The target is a DUF6504 domain-containing protein from the Microgenomates group.

Target sequence: MYEEINERVTVVAVFKNGHALPYLFNWRGRKYRVEEVNLEHEERRGDELLFCYSISAGGNAYELSFNNRHLVWTLERVWQ

Starting antibody Fv, numbered sequentially along each chain: VH: EVQLVESGGGLIQPGGSLRLSCAASGLTVGSYGMSWVRQAPGKGLEWVSVILLGGLISYADSVKGRFTISRDNSKNTLYLQMNSLRAEDTAVYYCARPAQERESWGQGTLVTVSS VL: DIQMTQSPSSLSASVGDRVTITCQASQDDYALLNWYQQKPGKAPKLLIYDASIATTGVPSRFSGSGSGTDFTFTISSLQPEDIATYYCQQEKPFSITFGQGTRLEIK

In silico complex, binder last:
């Protein structure tokens, strides 16, 4: 079961060779350490490219997106 | 059930080399960040090295240039190659998969560097 | 070059006492601050992450607080099984630092 969140979050990410991997994200004042990246994909939303990550943190699954045009991260959904 | 089992420790003279292995079961080593942490007898914990998601690597200053972390995904095993060993490297070496929930640590393997 | 200064280095207390251990980081780096328990002959066990959040299954007597560079770990009512060494630990992508540890004994 998942919940749509659609909130901007602060992410510490590592960039190497043009590829970003989230390390932790801060959501509502709590820091979630990214423990596994289960899936990555790209999504076009109009003329913007989003880099999407299905990740595990603290026993739950989350979907994060990175908008490379505006340089922002969004928590799209949570699975509990 | 996740298990991490270290091996390869032993007695070695200063200047020698050892390779530690951390065999994993119940998790895929290549899918997680993994680390080595050591503890000298009667002393505190000291982080040694990490390999992050995506394969990025970092070392503590005390071992940089002498130790190499690596993994072999086909064997589901993390390694620590230790060269130019010194007496201060004497410690129990743990491998770990850090996590906020259900963090995994091995039992440790003892490395003794002594004449 | 981040350092974690932990106080006290050792502590002796009676069953039922409130125990407090402090940790000071040399920098505020938007990092995770964690607390570990290590019993003799065992690997460390994570108790508290992100300064104040207990891992599932950790007894409610264990708590953490603080932000920035100053952090506190508390055992509200000490139990005999709490004999251990406790470490604070700061975590960033390329840097993990443990405090020196606090050895806790029962009187």
């Amino acid at each position: 079961m998942y919940e749509e969140i659609n909130e901007r979050v602060t992410v510490v990410a590592v960039f190497k060779n043009g590829h970003a991997l989230p390390y932790l994200f801060n959501w509502r004042g709590r820091k979630y350490r990214v423990e596994e990246v289960n899936l990555e994909h790209e999504e076009r939303r109009g003329d913007e490219l989003l880099f999407c990550y299905s990740i595990s943190a603290g026993g739950n699954a989350y979907e994060l997106s990175f908008n490379n045009r505006h340089l922002v991260w969004t928590l799209e959904r949570v699975w509990q | 059930e996740v298990q991490l089992v270290e091996s390869g420790g032993g007695l070695i003279q200063p200047g020698g080399s050892l390779r530690l292995s951390c065999a994993a079961s119940g998790l895929t080593v290549g899918s997680y960040g993994m680390s080595w942490v050591r503890q000298a007898p009667g002393k505190g914990l000291e982080w040694v090295s990490v390999i992050l998601l995506g394969g990025l690597i970092s070392y503590a200053d005390s071992v940089k240039g002498r130790f190499t972390i690596s993994r072999d995904n086909s064997k589901n095993t993390l390694y620590l190659q230790m060269n130019s060993l010194r007496a201060e490297d004497t410690a129990v070496y743990y491998c770990a998969r850090p996590a906020q929930e259900r963090e995994s640590w091995g039992q440790g393997t003892l490395v003794t560097v002594s004449s | 070059d981040i350092q974690m200064t932990q106080s006290p280095s050792s502590l002796s207390a009676s069953v039922g006492d409130r125990v407090t251990i402090t940790c000071q980081a040399s920098q505020d780096d938007y990092a995770l601050l964690n607390w570990y328990q290590q019993k003799p002959g065992k690997a460390p066990k994570l108790l508290i992450y992100d300064a104040s959040i207990a891992t599932t299954g950790v007894p409610s007597r264990f708590s953490g607080s603080g932000s920035g560079t100053d952090f506190t770990f508390t055992i509200s009512s000490l139990q005999p099984e709490d004999i251990a060494t406790y470490y604070c630990q700061q975590e960033k992508p390329f840097s993990i630092t443990f405090g020196q540890g606090t050895r806790l004994e029962i009187k």

All structures and binding outcomes here are computed predictions, not measurements.

Round 1 swaps heavy glutamine 100 to glutamate. Taken on its own, this appears to disfavor predicted binding strongly. In CDR-H3, Gln100 hydrogen-bonds to the backbone of target Lys31 and Arg33 and lies against target Tyr32 and Arg33. Glutamate's side chain cannot donate a hydrogen bond, which may matter, but the variant cannot be placed reliably enough to tell.

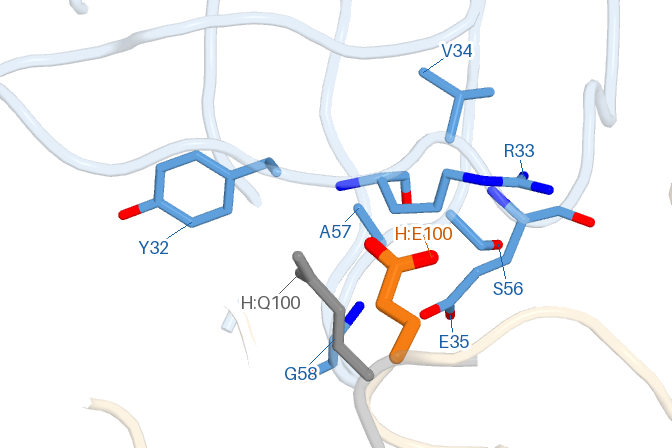
Heavy glutamine 100 to glutamate is overlaid on the earlier pose near target Tyr32, Arg33 and Glu35, with the old side chain gray, the new one orange and target residues blue. Here and below, any dashes link polar atoms that lie close in one sampled model; some don't hold up in repeat predictions, and the text doesn't count them.

Round 2 swaps heavy tyrosine 32 to histidine. In the prediction, this variant may well bind more tightly than the starting design, and it becomes the running best. The CDR-H1 tyrosine touches target Glu35 and Glu36 and hydrogen-bonds to the latter. The smaller histidine only rests against Glu36, so the contacts do not explain the gain.

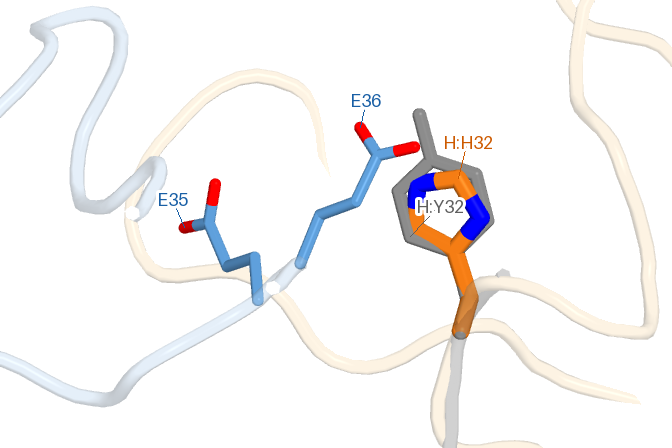
Heavy tyrosine 32 to histidine is shown beside target Glu35 and Glu36.

Round 3 repeats heavy glutamine 100 to glutamate on the new background: probably a worse binder, as modelled. Glu100 forms a salt bridge with target Arg30 and touches target Gly58, but gives up glutamine's bonds to the target backbone. Heavy Ala99 and Glu101 also lose contacts, and the new charge pair seems not to repay these losses.

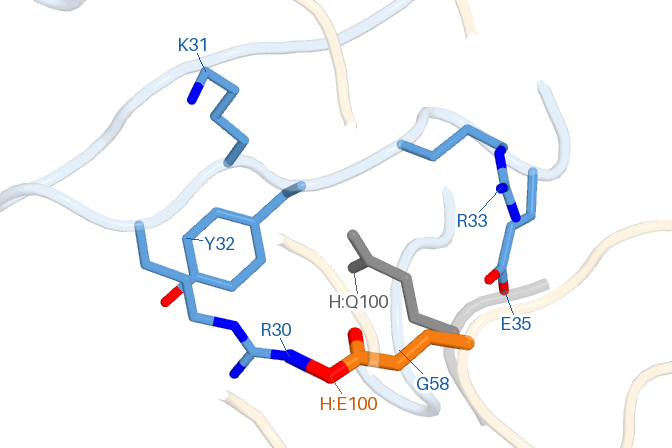
Heavy glutamine 100 to glutamate is shown with target Arg30, Lys31, Arg33 and Gly58.

Round 4 swaps heavy leucine 52 to tryptophan and light glutamate 91 to isoleucine. According to the structural model, the pair sharply decreases binding. Both original residues touch target Tyr23, and light Glu91 also hydrogen-bonds to it and pairs with target Arg33. The variant has no dependable pose, but added bulk or the missing charge could be responsible.

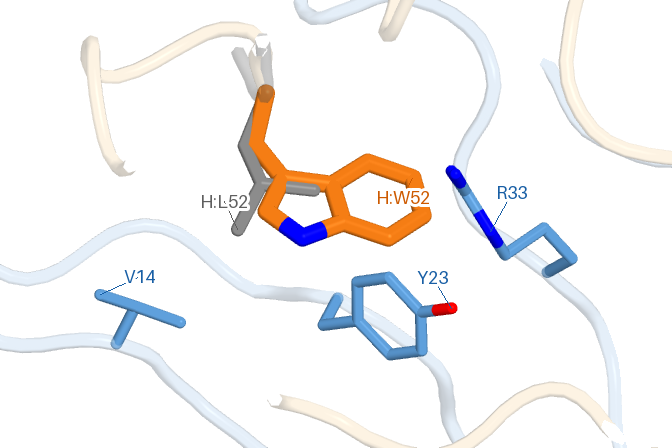
Heavy leucine 52 to tryptophan is overlaid on the earlier pose near target Val14, Tyr23 and Arg33.

Round 5 swaps heavy glycine 33 to alanine. By itself, this appears neutral for predicted binding and is not kept. The CDR-H1 glycine grazes target Glu35, while alanine grazes target Arg33. There seems to be room for a methyl group but little for it to do.

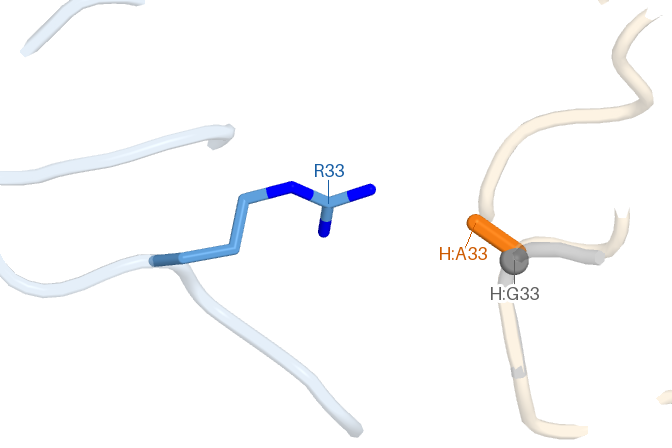
Heavy glycine 33 to alanine is shown beside target Arg33.

Round 6 swaps heavy serine 31 to isoleucine and heavy proline 98 to aspartate. The variant is expected to bind far less tightly than the running best. In CDR-H3, Asp98 turns a marginal contact with target Arg33 into a salt bridge, and heavy Arg102 pairs with target Glu35 and Glu36. However, Ile31 loses serine's contact with Glu36, and heavy Gln100 lets go of target Lys31 and Tyr32. Extra salt bridges apparently need not make up for a disturbed fit.

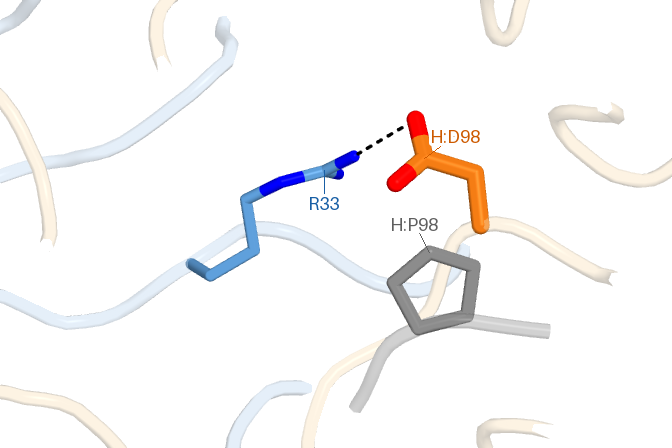
Heavy proline 98 to aspartate is shown beside target Arg33.

Round 7 swaps heavy glycine 54 to lysine, light tyrosine 30 to arginine and light glutamate 91 to leucine: probably a much worse binder, by prediction. Heavy Gly54 only skims target Leu21, whereas light Tyr30 covers target Thr10, Val12 and Lys31. No reliable pose emerges. As in round 4, the acidic partner of target Arg33 is gone, though neither round isolates that loss.

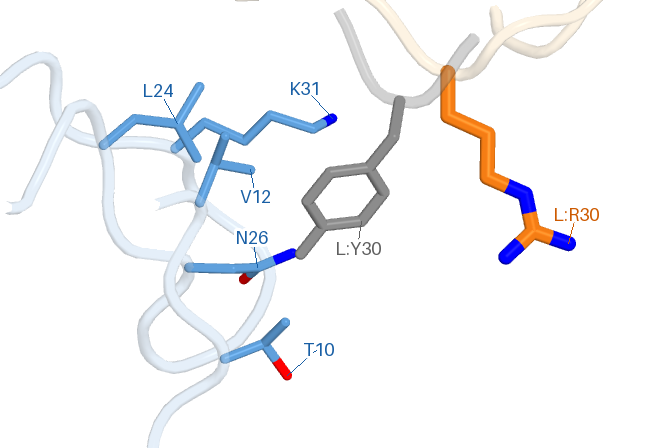
Light tyrosine 30 to arginine is overlaid on the earlier pose near target Thr10, Val12, Asn26 and Lys31.

Round 8 swaps heavy serine 31 to leucine, heavy histidine 32 to tyrosine and light phenylalanine 94 to leucine. According to the model, these decrease binding. Leu31 has less contact with target Glu36 than serine does, and Leu94 in CDR-L3 loses the ring's contact with target Val14. Heavy Tyr32 still meets Glu36, but undoing round 2 may contribute too.

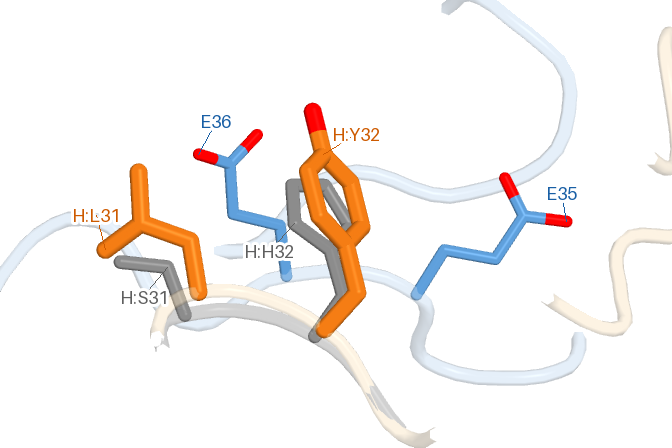
Heavy histidine 32 to tyrosine and serine 31 to leucine are shown with target Glu35 and Glu36.

Round 9 swaps heavy serine 31 to leucine, heavy glutamine 100 to asparagine and light proline 93 to leucine. Together, they appear to disfavor predicted binding strongly. Ser31 touches target Glu36, and Pro93 sits against target Val12, Val14 and Tyr23. Asparagine may be too short to reproduce glutamine's bonds to the target backbone, but the variant's placement is too uncertain to confirm this.

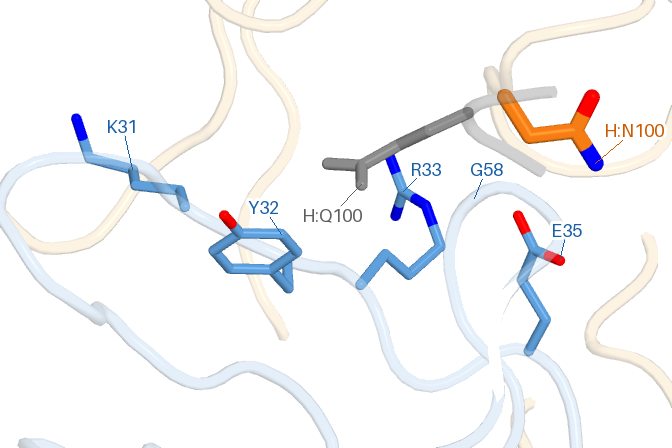
Heavy glutamine 100 to asparagine is shown with target Lys31, Tyr32, Arg33 and Glu35.

Round 10 swaps light aspartate 50 to glutamate and light isoleucine 53 to valine, both in CDR-L2. As modelled, the variant may well bind far less tightly than the running best. Asp50 holds target Lys31 by both charge and backbone. The longer glutamate turns instead to target Arg30 and the Arg33 backbone, while Val53 keeps little of isoleucine's contact with Arg30. Heavy Gln100 also loses its bond to Lys31, suggesting that reach matters as well as charge.

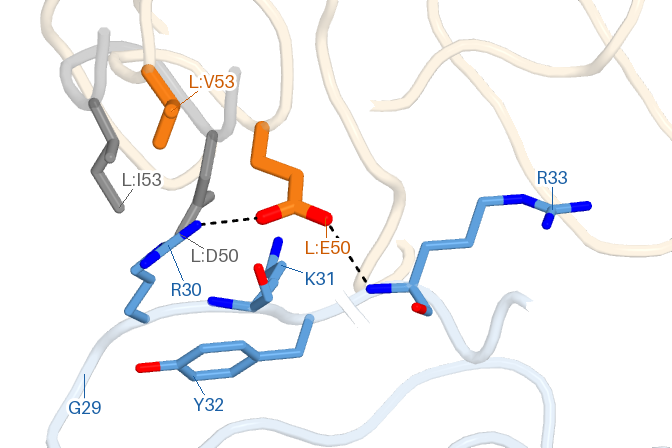
Light aspartate 50 to glutamate and isoleucine 53 to valine are shown with target Arg30, Lys31 and Arg33.

Round 11 swaps heavy glutamine 100 to glutamate, light leucine 33 to phenylalanine and light isoleucine 53 to valine: probably a better binder, as computed, and the new running best. Glu100 again pairs with target Arg30, which Val53 also touches. Neither residue at light 33 makes steady target contact. Light Tyr30 and Pro93 lose some contacts, but the backbones of light Asp29 and Ala31 now hydrogen-bond to target Lys31.

Since Glu100 alone fares worse in round 3, one or both light swaps make the difference. Phe33 may reshape CDR-L1 from within, though its effect is not isolated.

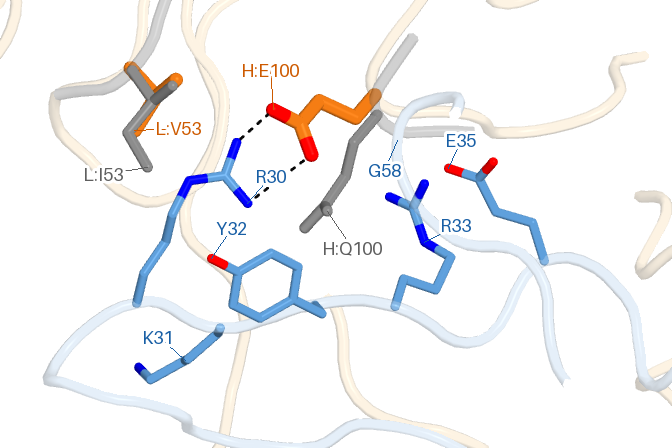
Heavy glutamine 100 to glutamate and light isoleucine 53 to valine are shown with target Arg30, Lys31, Glu35 and Gly58.

Round 12 swaps light serine 52 to glutamate and light serine 95 to threonine. According to the model, binding is essentially unaffected, and neither is kept. These CDR-L2 and CDR-L3 positions have no lasting target contact before or after, which probably explains the result.

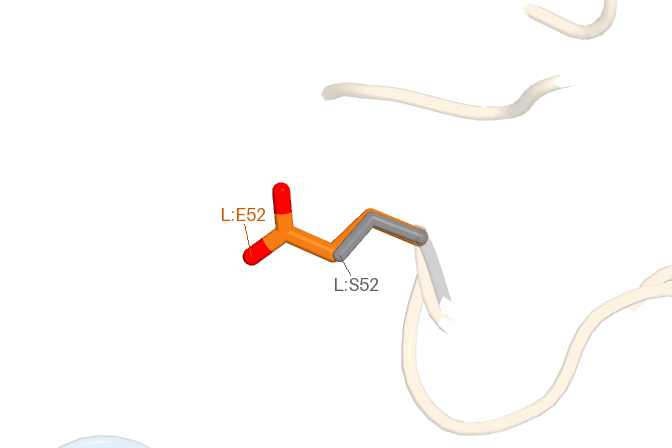
Light serine 52 to glutamate is shown with no target residue close enough to draw.

Round 13 swaps light asparagine 34 to leucine and light proline 93 to leucine. Taken together, they appear to favor predicted binding, and both join the running best. Light 34 still only brushes target Arg33, and light 93 still rests on target Tyr23. Heavy Leu53 and Leu56, however, now close against Tyr23, with Leu53 adding a backbone hydrogen bond. Better enclosure of this ring may outweigh the loss of its bond to light Glu91 and of Leu56's contact with target Lys16.

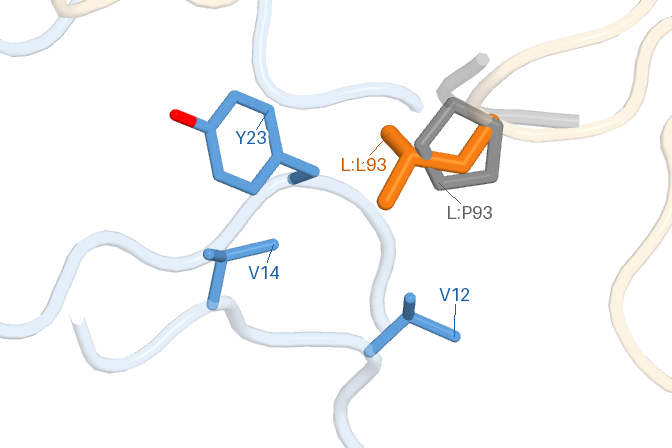
Light proline 93 to leucine is shown with target Val12, Val14 and Tyr23.

Round 14 swaps light aspartate 29 to phenylalanine. The variant is predicted to bind about as tightly as the running best, which stands. Heavy Leu56 slips off target Tyr23, but light 29 keeps its hydrogen bond to target Lys31. That bond uses the CDR-L1 backbone, so the side chain probably matters little.

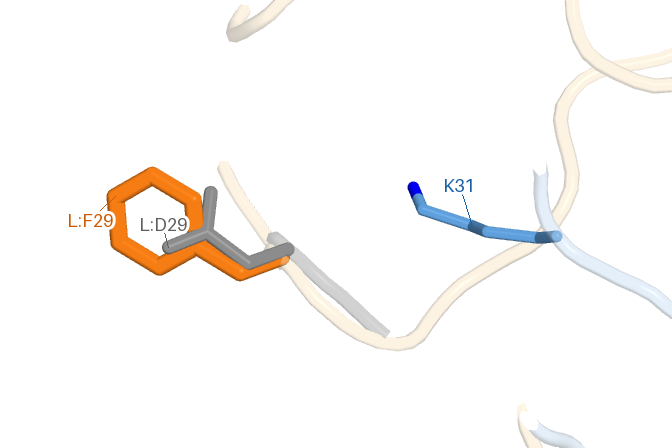
Light aspartate 29 to phenylalanine is shown beside target Lys31.

Round 15 swaps heavy serine 31 to glycine, heavy leucine 52 to isoleucine and light tyrosine 49 to tryptophan: probably a worse binder, by prediction. The framework tryptophan lies against target Arg30, Tyr32 and Gly58 but loses tyrosine's bonds to the target backbone at Lys31 and Arg33. Gly31 scarcely reaches target Glu36, and heavy 52, 53 and 56 all leave target Tyr23. Any of these losses could contribute.

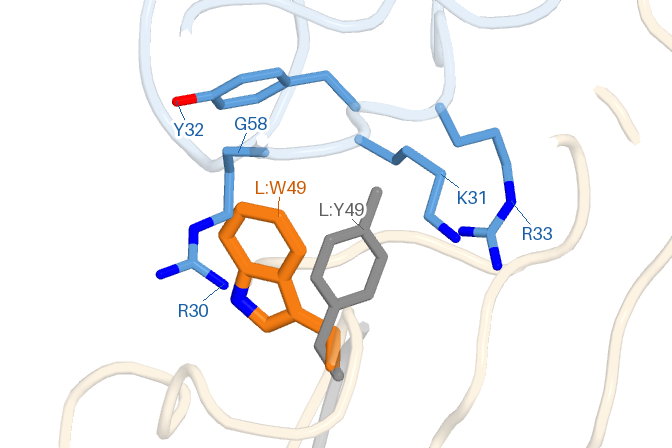
Light tyrosine 49 to tryptophan is shown with target Arg30, Tyr32 and Gly58.

Round 16 swaps light leucine 32 to tryptophan. According to the structural model, this greatly decreases binding. In CDR-L1, leucine fits among target Leu24, Lys31 and Arg33. Tryptophan loses Lys31, light Tyr49 loses both bonds to the target backbone, and heavy Glu100 ends up near the like charge of target Glu35. The large ring seems to push the interface out of register.

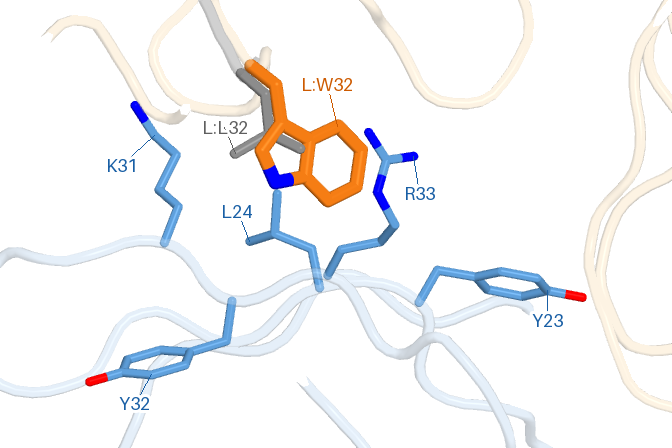
Light leucine 32 to tryptophan is shown with target Leu24, Lys31 and Arg33.

Round 17 swaps light aspartate 29 to glutamate. On its own, this appears neutral for predicted binding and is not kept. The backbone bond to target Lys31 persists, as with phenylalanine, again suggesting a tolerant position.

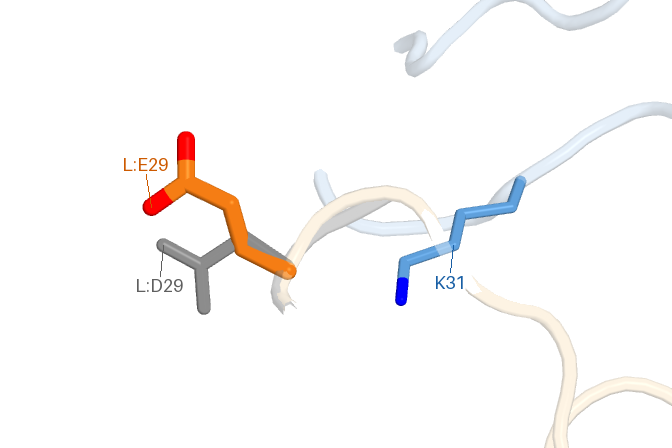
Light aspartate 29 to glutamate is shown beside target Lys31.

The overall best is the round 13 design, predicted to bind far better than the start. It carries heavy His32 and Glu100 with light Phe33, Leu34, Val53 and Leu93.

Final sequence: VH: EVQLVESGGGLIQPGGSLRLSCAASGLTVGSHGMSWVRQAPGKGLEWVSVILLGGLISYADSVKGRFTISRDNSKNTLYLQMNSLRAEDTAVYYCARPAEERESWGQGTLVTVSS VL: DIQMTQSPSSLSASVGDRVTITCQASQDDYALFLWYQQKPGKAPKLLIYDASVATTGVPSRFSGSGSGTDFTFTISSLQPEDIATYYCQQEKLFSITFGQGTRLEIK

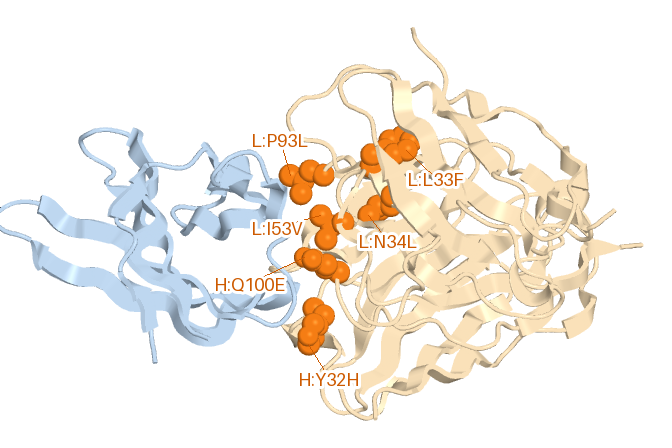
The final complex is shown with the target pale blue, the binder pale orange and side chains that differ from the start as orange spheres.

The predictions favor a binder that meets target Arg30 through Arg33 with well-placed acids and hydrogen bonds. Light Glu91 pairs with Arg33, light Tyr49 and Asp50 bond to the target backbone, and the CDR-L1 backbone holds Lys31. Heavy Glu100 pairs with Arg30 but is favored only alongside light Phe33 and Val53. In the other backgrounds tried, glutamine does better.

Around that polar core, the predictions favor medium-sized hydrophobic side chains: leucines at heavy 52, 53 and 56 and light 93 around target Tyr23, and at light 32 against target Leu24. Polar heavy Ser31 and His32 suit target Glu36, while light 29, 52 and 95 tolerate the swaps tried. The clearest thing to avoid is tryptophan at light 32. Removing the acid at light 91, lengthening it at light 50, or replacing light Tyr49, heavy Ser31 or heavy Leu52 also looks unfavorable, though that evidence comes only from combined swaps.